Substitutions in an antibody Fv against a KTSC domain-containing protein

The target is a KTSC domain-containing protein from Sphingomonadales: MAGVRAASFPDSSAITRAAYDPDRRVLDLWYAGGDRYSYFDVPAQVYERLRAAPSAGAFVNAEVKPVYRHEIEPGRRRFRPD

The starting Fv, with its heavy chain (HC) and light chain (LC) each numbered sequentially: VH: QVQLVQSGAEVKKPGASVKVSCKAFGYTLTRNQIHWVRQAPGQGLEWVGWIHGLYGVARYAQKFQGRVTMTRDTSISTAYMELSRLRSDDTAVYYCARANLSLDWALDSWGQGTMVTVSS VL: DIQMTQSPSSVSASVGDRVTIACQASQYISIILNWYQQRPGKAPQLLIYKASTLQSGVPSRFSGSGSGTDFTLTINSLQPEDFATYYCQQNYDSHSTFGGGTKLEIK

Here is the predicted structure of the unmutated complex.
Amino acid sequence: MAGVRAASFPDSSAITRAAYDPDRRVLDLWYAGGDRYSYFDVPAQVYERLRAAPSAGAFVNAEVKPVYRHEIEPGRRRFRPD
Amino acid sequence: QVQLVQSGAEVKKPGASVKVSCKAFGYTLTRNQIHWVRQAPGQGLEWVGWIHGLYGVARYAQKFQGRVTMTRDTSISTAYMELSRLRSDDTAVYYCARANLSLDWALDSWGQGTMVTVSS
Amino acid sequence: DIQMTQSPSSVSASVGDRVTIACQASQYISIILNWYQQRPGKAPQLLIYKASTLQSGVPSRFSGSGSGTDFTLTINSLQPEDFATYYCQQNYDSHSTFGGGTKLEIK
Repeated sequence: MAGVRAASFPDSSAITRAAYDPDRRVLDLWYAGGDRYSYFDVPAQVYERLRAAPSAGAFVNAEVKPVYRHEIEPGRRRFRPD
Repeated sequence: QVQLVQSGAEVKKPGASVKVSCKAFGYTLTRNQIHWVRQAPGQGLEWVGWIHGLYGVARYAQKFQGRVTMTRDTSISTAYMELSRLRSDDTAVYYCARANLSLDWALDSWGQGTMVTVSS
Repeated sequence: DIQMTQSPSSVSASVGDRVTIACQASQYISIILNWYQQRPGKAPQLLIYKASTLQSGVPSRFSGSGSGTDFTLTINSLQPEDFATYYCQQNYDSHSTFGGGTKLEIK
């Protein structure tokens, strides 16, 4: 069964890591500044194309950010006092 | 072989500050994050924060925000953690550790630890 | 910050036993979960990253599994050198956190 896939991008100035969960259809991207964004309803093929892209940063700017709904580090607010 | 060597033990009074150093050997500081993790006597590990060796960007655990500063000097491959307004419950061993991007930022190399004792 | 809850807090076992240690995250963390071993008086050492990938040099009797919120570390055929405290760590958020630790005592 497909599981979560993850990759590092040591040559990218824009992103450092990615993880894709095919069951949730969520693409996680870690940016060079350290923040993580979750992108929702992302097809698995988009993750595979990101992995193969000549420039991960250019791919994200063209094919991911403008297309998919996203949130910065979702769920972080859950640790606020009740 | 990658090695992180930390400065020696410190004894401080409440209200003082401490600055712990962490010198890296055998790798480039600029490609990595350096994390700081502390451990009070008999207790578990507590994450303090990280700093990116190249960019100097840092993130701190909320409980230390405003009291901790992390810096680095890439010319001597050294990271620093300064903790101010010390209290007795800051007594702990302070570790630096390399986060390795190839291992999804896992902490694959740890310094020997620096004991900081805060007592009146 | 994401809370990491380890269980049990301590366990006693015999050489040759199979031991399982659990780690639960307060929210989804994908597979971005690491395991560390700390022997008494020593700095921690990385055992497993990305939930299930063994660090170089770690014996194959160690294994990790899980994704999302529930993770386990398993030691098959426990050896005398395995008595230590084990910690999980999430590195999913920009603010990392550790579990409270599980102390493994070997009879």

All structures and binding effects here are computed predictions, and only experiments could confirm them.

With the starting Fv as the template, what does HC Asn32→Tyr + LC Ile29→Val + LC His95→Pro do? The first two residues have no lasting contact with the target, while His95 in CDR-L3 grazes target Arg76.

Result: The variant ranks far lower and cannot be placed reliably on the target. Proline may distort CDR-L3, but any of the three substitutions could be responsible.

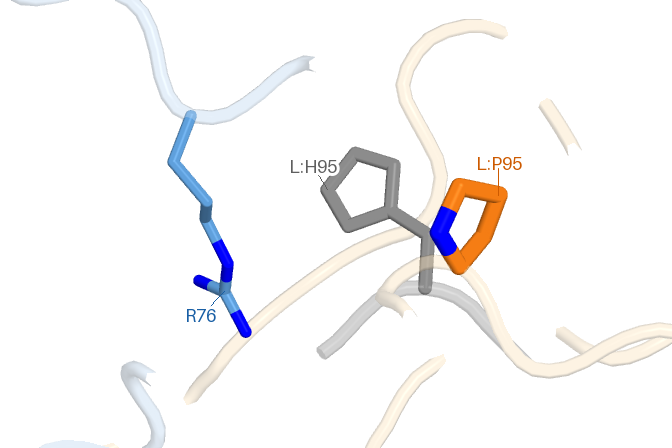
LC His95→Pro beside target Arg76, with the old side chain gray, the new one orange and the target blue. Here and below, any dashes link polar atoms that lie close in one sampled model; only those that persist from model to model count as bonds in the text.

How does HC Asp104→Glu + LC Tyr28→Arg + LC Tyr92→Trp fare? Asp104 in CDR-H3 makes a backbone hydrogen bond to target Arg17. Tyr28 in CDR-L1 touches target Asp21 and Arg24, and Tyr92 in CDR-L3 touches target Asp28, Trp30 and Arg36.

Result: The modelled interaction gets much weaker, with no dependable binding geometry. Tryptophan lacks tyrosine's hydroxyl, and the new arginine could repel target Arg24, though neither effect is tested alone.

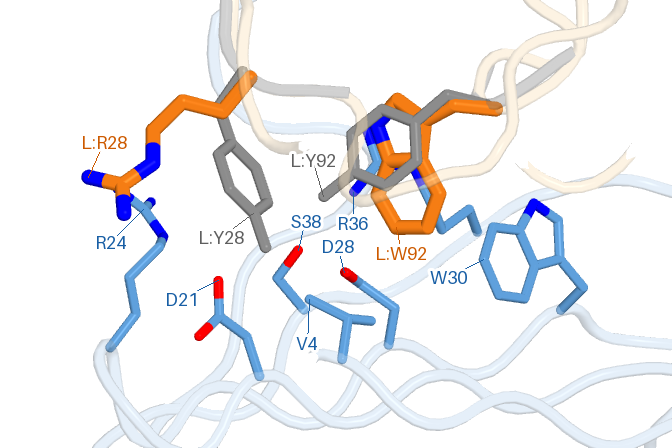
LC Tyr92→Trp and LC Tyr28→Arg overlaid on the template, with target Asp21, Arg24, Asp28, Trp30 and Arg36.

What follows from LC Ile32→Phe + LC Asp93→Asn + LC His95→Leu? Ile32 in CDR-L1 rests on target Trp30. In CDR-L3, Asp93 forms a salt bridge with target Arg36 and His95 brushes target Arg76.

Result: This variant ranks far lower, and no convincing complex emerges. Removing the charge that pairs with Arg36 is one plausible cost, but the three effects cannot be separated.

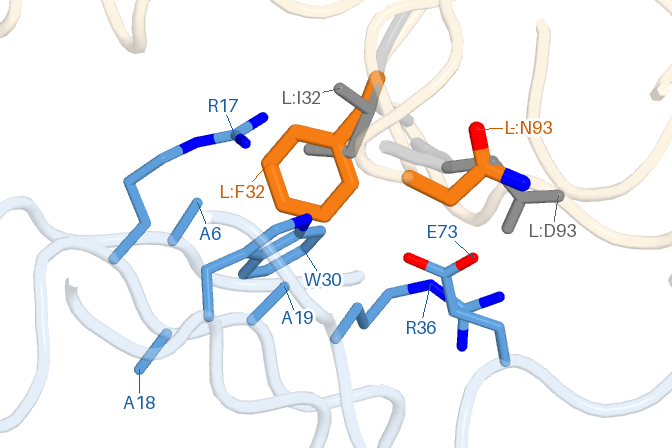
LC Asp93→Asn and LC Ile32→Phe overlaid on the template, with target Arg17, Trp30, Arg36 and Glu73.

What is the effect of HC Val57→Lys? This CDR-H2 valine only just reaches target Gly33.

Result: The modelled interaction gets stronger, and the variant becomes the template. Lys57 lies against Gly33, probably helped by its greater length. Its charge may also suit nearby target Asp35, although no salt bridge appears.

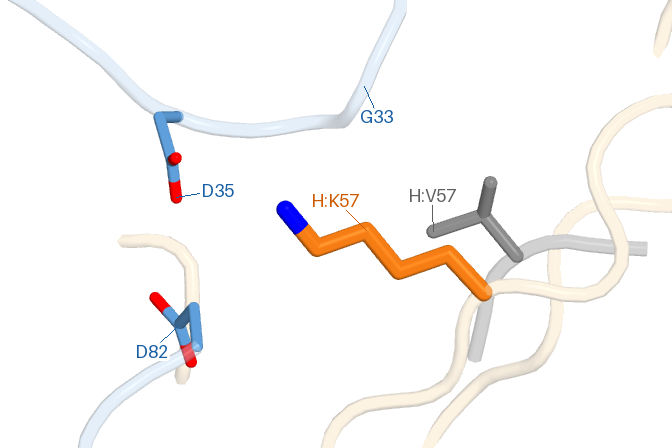
HC Val57→Lys with target Gly33, Asp35 and Asp82.

Where does LC Tyr92→Asn rank? The tyrosine hydrogen-bonds to target Asp28 and Arg36 and nestles against both and target Trp30. Its backbone also bonds to Trp30 and Arg36.

Result: It ranks far lower, leaving the Fv without a reliable placement. Asparagine can form hydrogen bonds, but it is probably too short to reach the same partners and cannot replace the ring's broad packing surface.

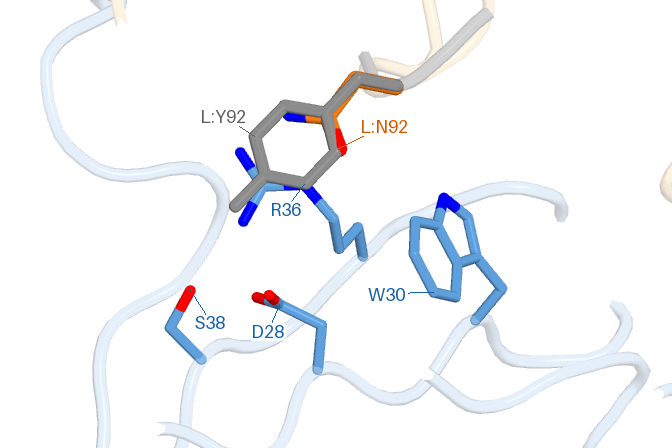
LC Tyr92→Asn with target Asp28, Trp30, Arg36 and Ser38.

What about HC Arg31→Tyr + HC Leu101→Tyr + LC Tyr92→Asn? Arg31 in CDR-H1 hydrogen-bonds to the backbone of target Pro10, and Leu101 in CDR-H3 fits against target Ser8, Pro10, Thr16 and Arg17. Tyr92 engages target Asp28, Trp30 and Arg36.

Result: The modelled interaction gets much weaker, again without a trustworthy complex. Tyr92→Asn did this alone, so the variant says little about the HC substitutions, except that they do not compensate.

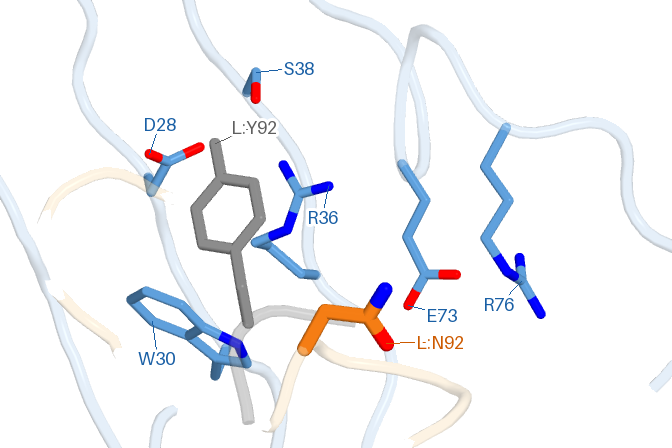
LC Tyr92→Asn overlaid on the template, with target Asp28, Trp30 and Arg36.

How does HC Asp104→Tyr compare? In the current template, the aspartate lies against target Arg17 and forms a salt bridge with it.

Result: The rank is essentially unchanged, and the template keeps Asp104. Tyr104 contacts target Ala6, Ala7, Ser8 and Arg17, hydrogen-bonds to both alanine backbones, and bonds to Arg17 through its own backbone. These gains may be offset by losing the salt bridge and the backbone bond from HC Leu101 to target Ser8.

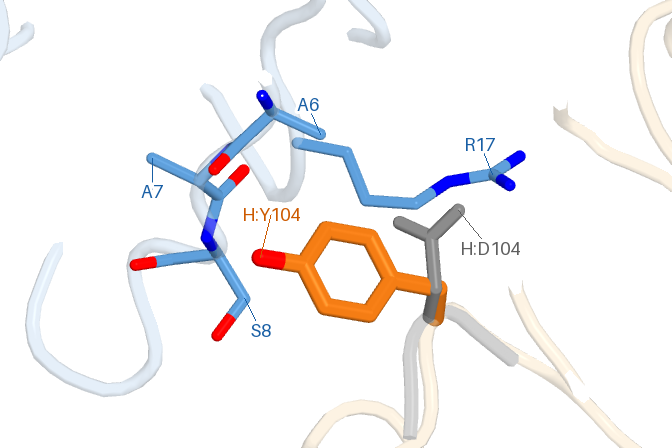
HC Asp104→Tyr with target Ala6, Ala7, Ser8 and Arg17.

What happens with HC Lys57→Val + HC Arg59→Lys + LC Ile32→Phe? In CDR-H2, Lys57 touches target Gly33 and Arg59 pairs with target Asp35. Ile32 contacts only target Trp30.

Result: The variant ranks higher, and all three substitutions enter the template. Phe32 spreads across target Ala6, Arg17, Ala19 and Trp30. Lys59 keeps the salt bridge, Val57 only skims Gly33, and HC Asp104 loses its packing and salt bridge with Arg17. The ring's wider coverage is a likely contributor, but it is not isolated, and the same substitution appeared earlier in a combination that ranked far lower.

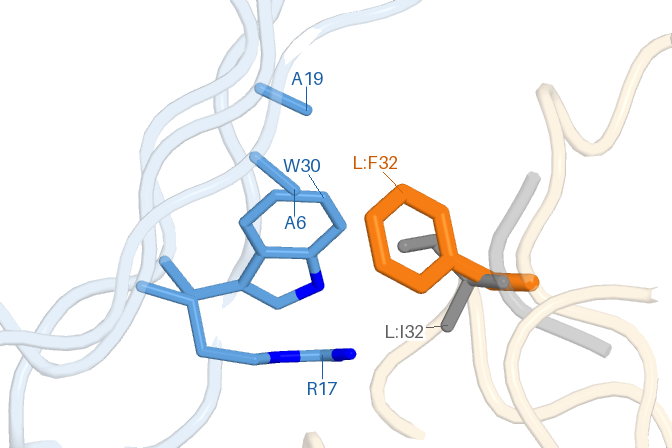
LC Ile32→Phe with target Ala6, Arg17, Ala19 and Trp30.

How does the template respond to LC His95→Trp? The histidine now hydrogen-bonds to target Arg76.

Result: The modelled interaction gets weaker. Trp95 leans on target Glu73, Arg76 and Arg78 but drops the hydrogen bond, and LC Asp93 loses its packing with Glu73. LC Asp1 gains a salt bridge to Arg76, and LC Ser94 a hydrogen bond to the backbone of target Gly34. The added contacts apparently do not make up for the smaller polar ring's fit.

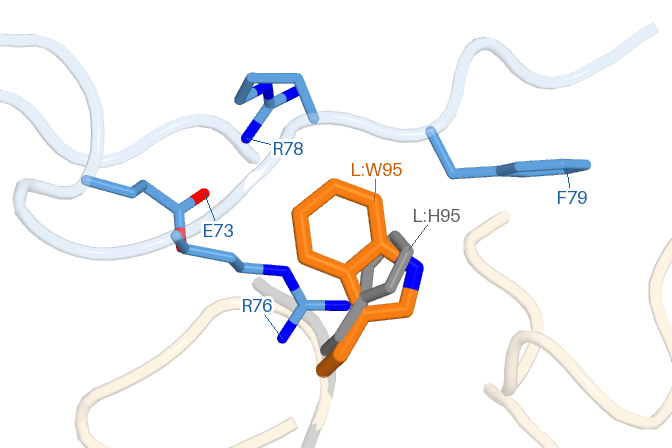
LC His95→Trp with target Glu73, Arg76, Arg78 and Phe79.

What comes of HC Leu101→Tyr + LC Phe32→Val + LC Asn91→Glu? Leu101 meets target Ser8, Pro10, Thr16 and Arg17, while Phe32 covers target Ala6, Arg17, Ala19 and Trp30. Asn91 in CDR-L3 bonds to Arg17 through its backbone.

Result: The combination ranks far lower. Tyr101 touches only Pro10 and Val32 only Trp30, while Glu91 keeps the backbone bond without gaining a salt bridge. Reduced packing at two sites probably matters, though each substitution's share is unknown.

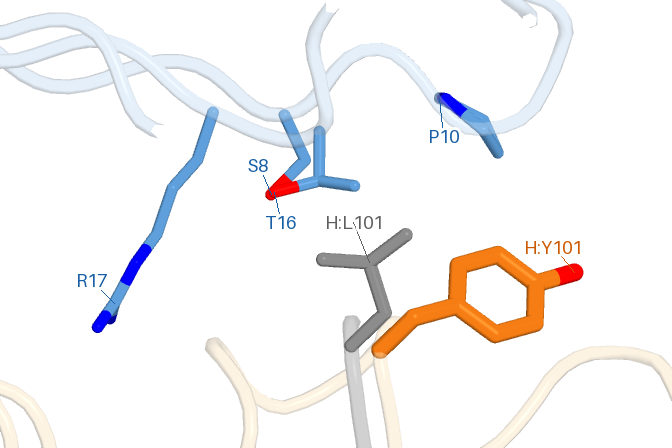
HC Leu101→Tyr with target Ser8, Pro10, Thr16 and Arg17.

Which way does LC Asp93→Tyr go? The aspartate forms a salt bridge with target Arg36 but also sits against the like-charged target Glu73.

Result: The modelled interaction gets much weaker. Tyr93 contacts target Arg36, Gly75 and Arg76, with no charge to pair with either arginine. The salt bridge seems to outweigh any repulsion from Glu73, although the ring's bulk may also hurt.

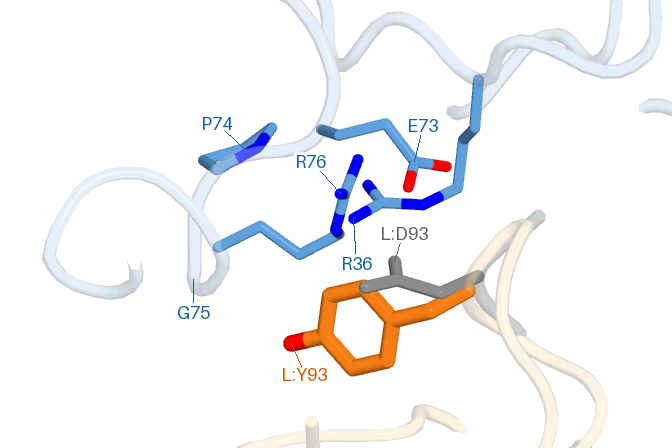
LC Asp93→Tyr with target Arg36, Glu73, Gly75 and Arg76.

Where does HC Lys59→Ala + LC Asn91→Tyr stand? Lys59 pairs with target Asp35, and the Asn91 backbone hydrogen-bonds to target Arg17.

Result: It ranks far lower, and the Fv moves on the target. Ala59 loses the salt bridge and merely grazes target Arg77 and Arg78. Tyr91 rests on Arg17 without the backbone bond, and HC Leu101 no longer packs against that arginine. The missing charge, crowding by the ring, or both could explain the drop.

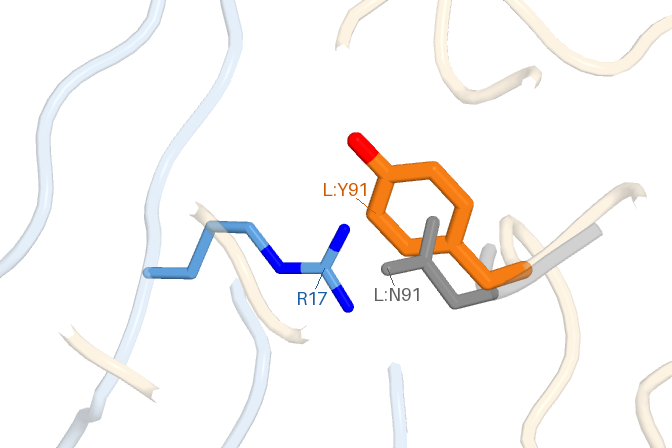
LC Asn91→Tyr with target Arg17.

What does HC Lys59→Arg + LC Asp93→Asn do? Both old residues form salt bridges, Lys59 with target Asp35 and Asp93 with target Arg36.

Result: The variant ranks lower. Arg59 retains its bridge and adds a hydrogen bond to the backbone of target Gly33, and HC Arg31 gains a bridge to target Asp11. Asn93 still touches target Glu73 but holds Arg36 by only a hydrogen bond. Losing that charge pair is the likelier cause, given the Tyr93 result, but it is not isolated here.

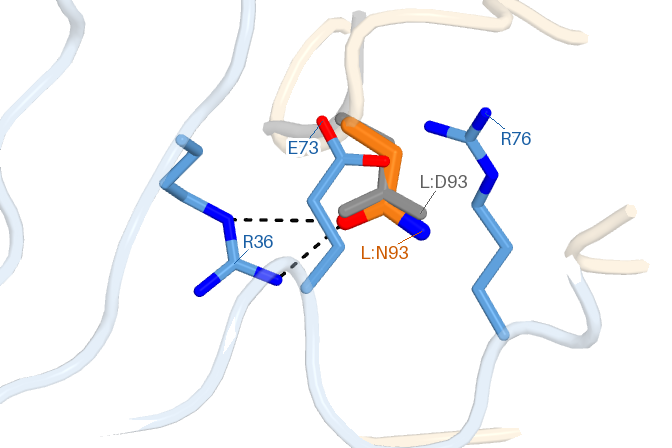
LC Asp93→Asn with target Arg36, Glu73 and Arg76.

How does HC Gln33→Leu + HC Asp104→Ser fare? Gln33 in CDR-H1 makes no consistent target contact, and Asp104 now offers only a backbone hydrogen bond to target Arg17.

Result: The modelled interaction gets stronger, and both substitutions join the template. Ser104 keeps the backbone bond and adds a side-chain hydrogen bond to Arg17, suggesting that a small hydroxyl-bearing residue fits well here. Leu33 stays clear of the target but could influence loop shape, so neither gets sole credit.

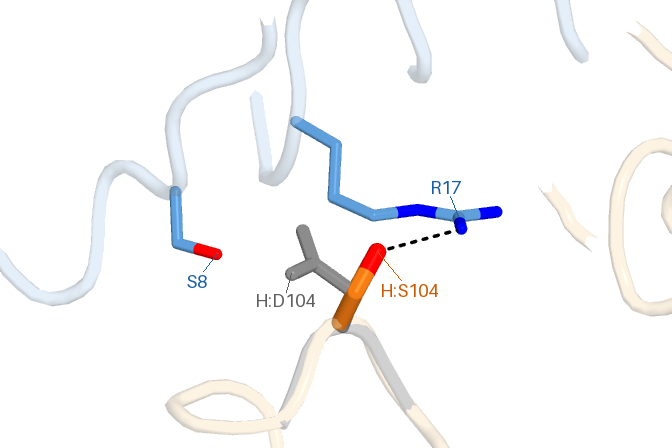
HC Asp104→Ser with target Ser8 and Arg17.

What does LC His95→Trp do in this template? Here the histidine both hydrogen-bonds to target Arg76 and lies against it.

Result: It ranks far lower, and the Fv changes position. Trp95 loses Arg76 and scarcely reaches target Glu73. Packing is also lost between HC Lys59 and target Gly34, and between LC Asp93 and Glu73. Losses in two templates suggest that tryptophan is too bulky for this site.

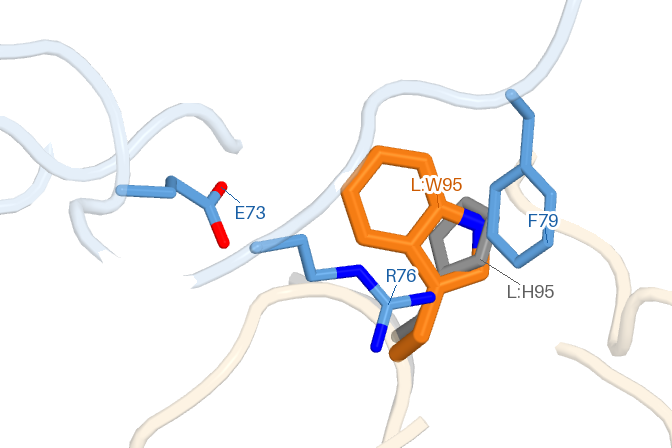
LC His95→Trp with target Glu73, Arg76 and Phe79.

The best design overall carries HC Gln33→Leu + HC Arg59→Lys + HC Asp104→Ser + LC Ile32→Phe. It ranks far higher than the start, and its interface is predicted with confidence.

Its sequence is: VH: QVQLVQSGAEVKKPGASVKVSCKAFGYTLTRNLIHWVRQAPGQGLEWVGWIHGLYGVAKYAQKFQGRVTMTRDTSISTAYMELSRLRSDDTAVYYCARANLSLSWALDSWGQGTMVTVSS VL: DIQMTQSPSSVSASVGDRVTIACQASQYISIFLNWYQQRPGKAPQLLIYKASTLQSGVPSRFSGSGSGTDFTLTINSLQPEDFATYYCQQNYDSHSTFGGGTKLEIK

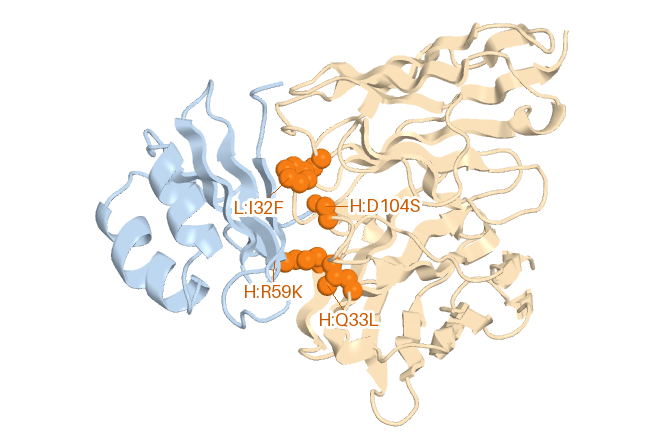
The whole complex, with the target pale blue, the Fv pale orange and the side chains that differ from the start as orange spheres.

Against this target, the predictions favor a CDR-L3 with tyrosine at LC 92 for target Asp28, Trp30 and Arg36, aspartate at LC 93 to pair with Arg36, and histidine at LC 95 beside target Arg76. Single substitutions support all three. With less certainty, combined substitutions favor phenylalanine at LC 32 over target Ala6, Ala19 and Trp30, and a positive charge at HC 59 facing target Asp35. Around target Arg17, they favor leucine at HC 101, a small polar residue at HC 104 and asparagine at LC 91.

The predictions argue against shortening LC Tyr92, neutralizing LC Asp93 or enlarging LC His95, and more tentatively against tyrosine at HC 101 or LC 91. Extra contacts from a larger side chain are not expected to help when they displace well-placed salt bridges and hydrogen bonds.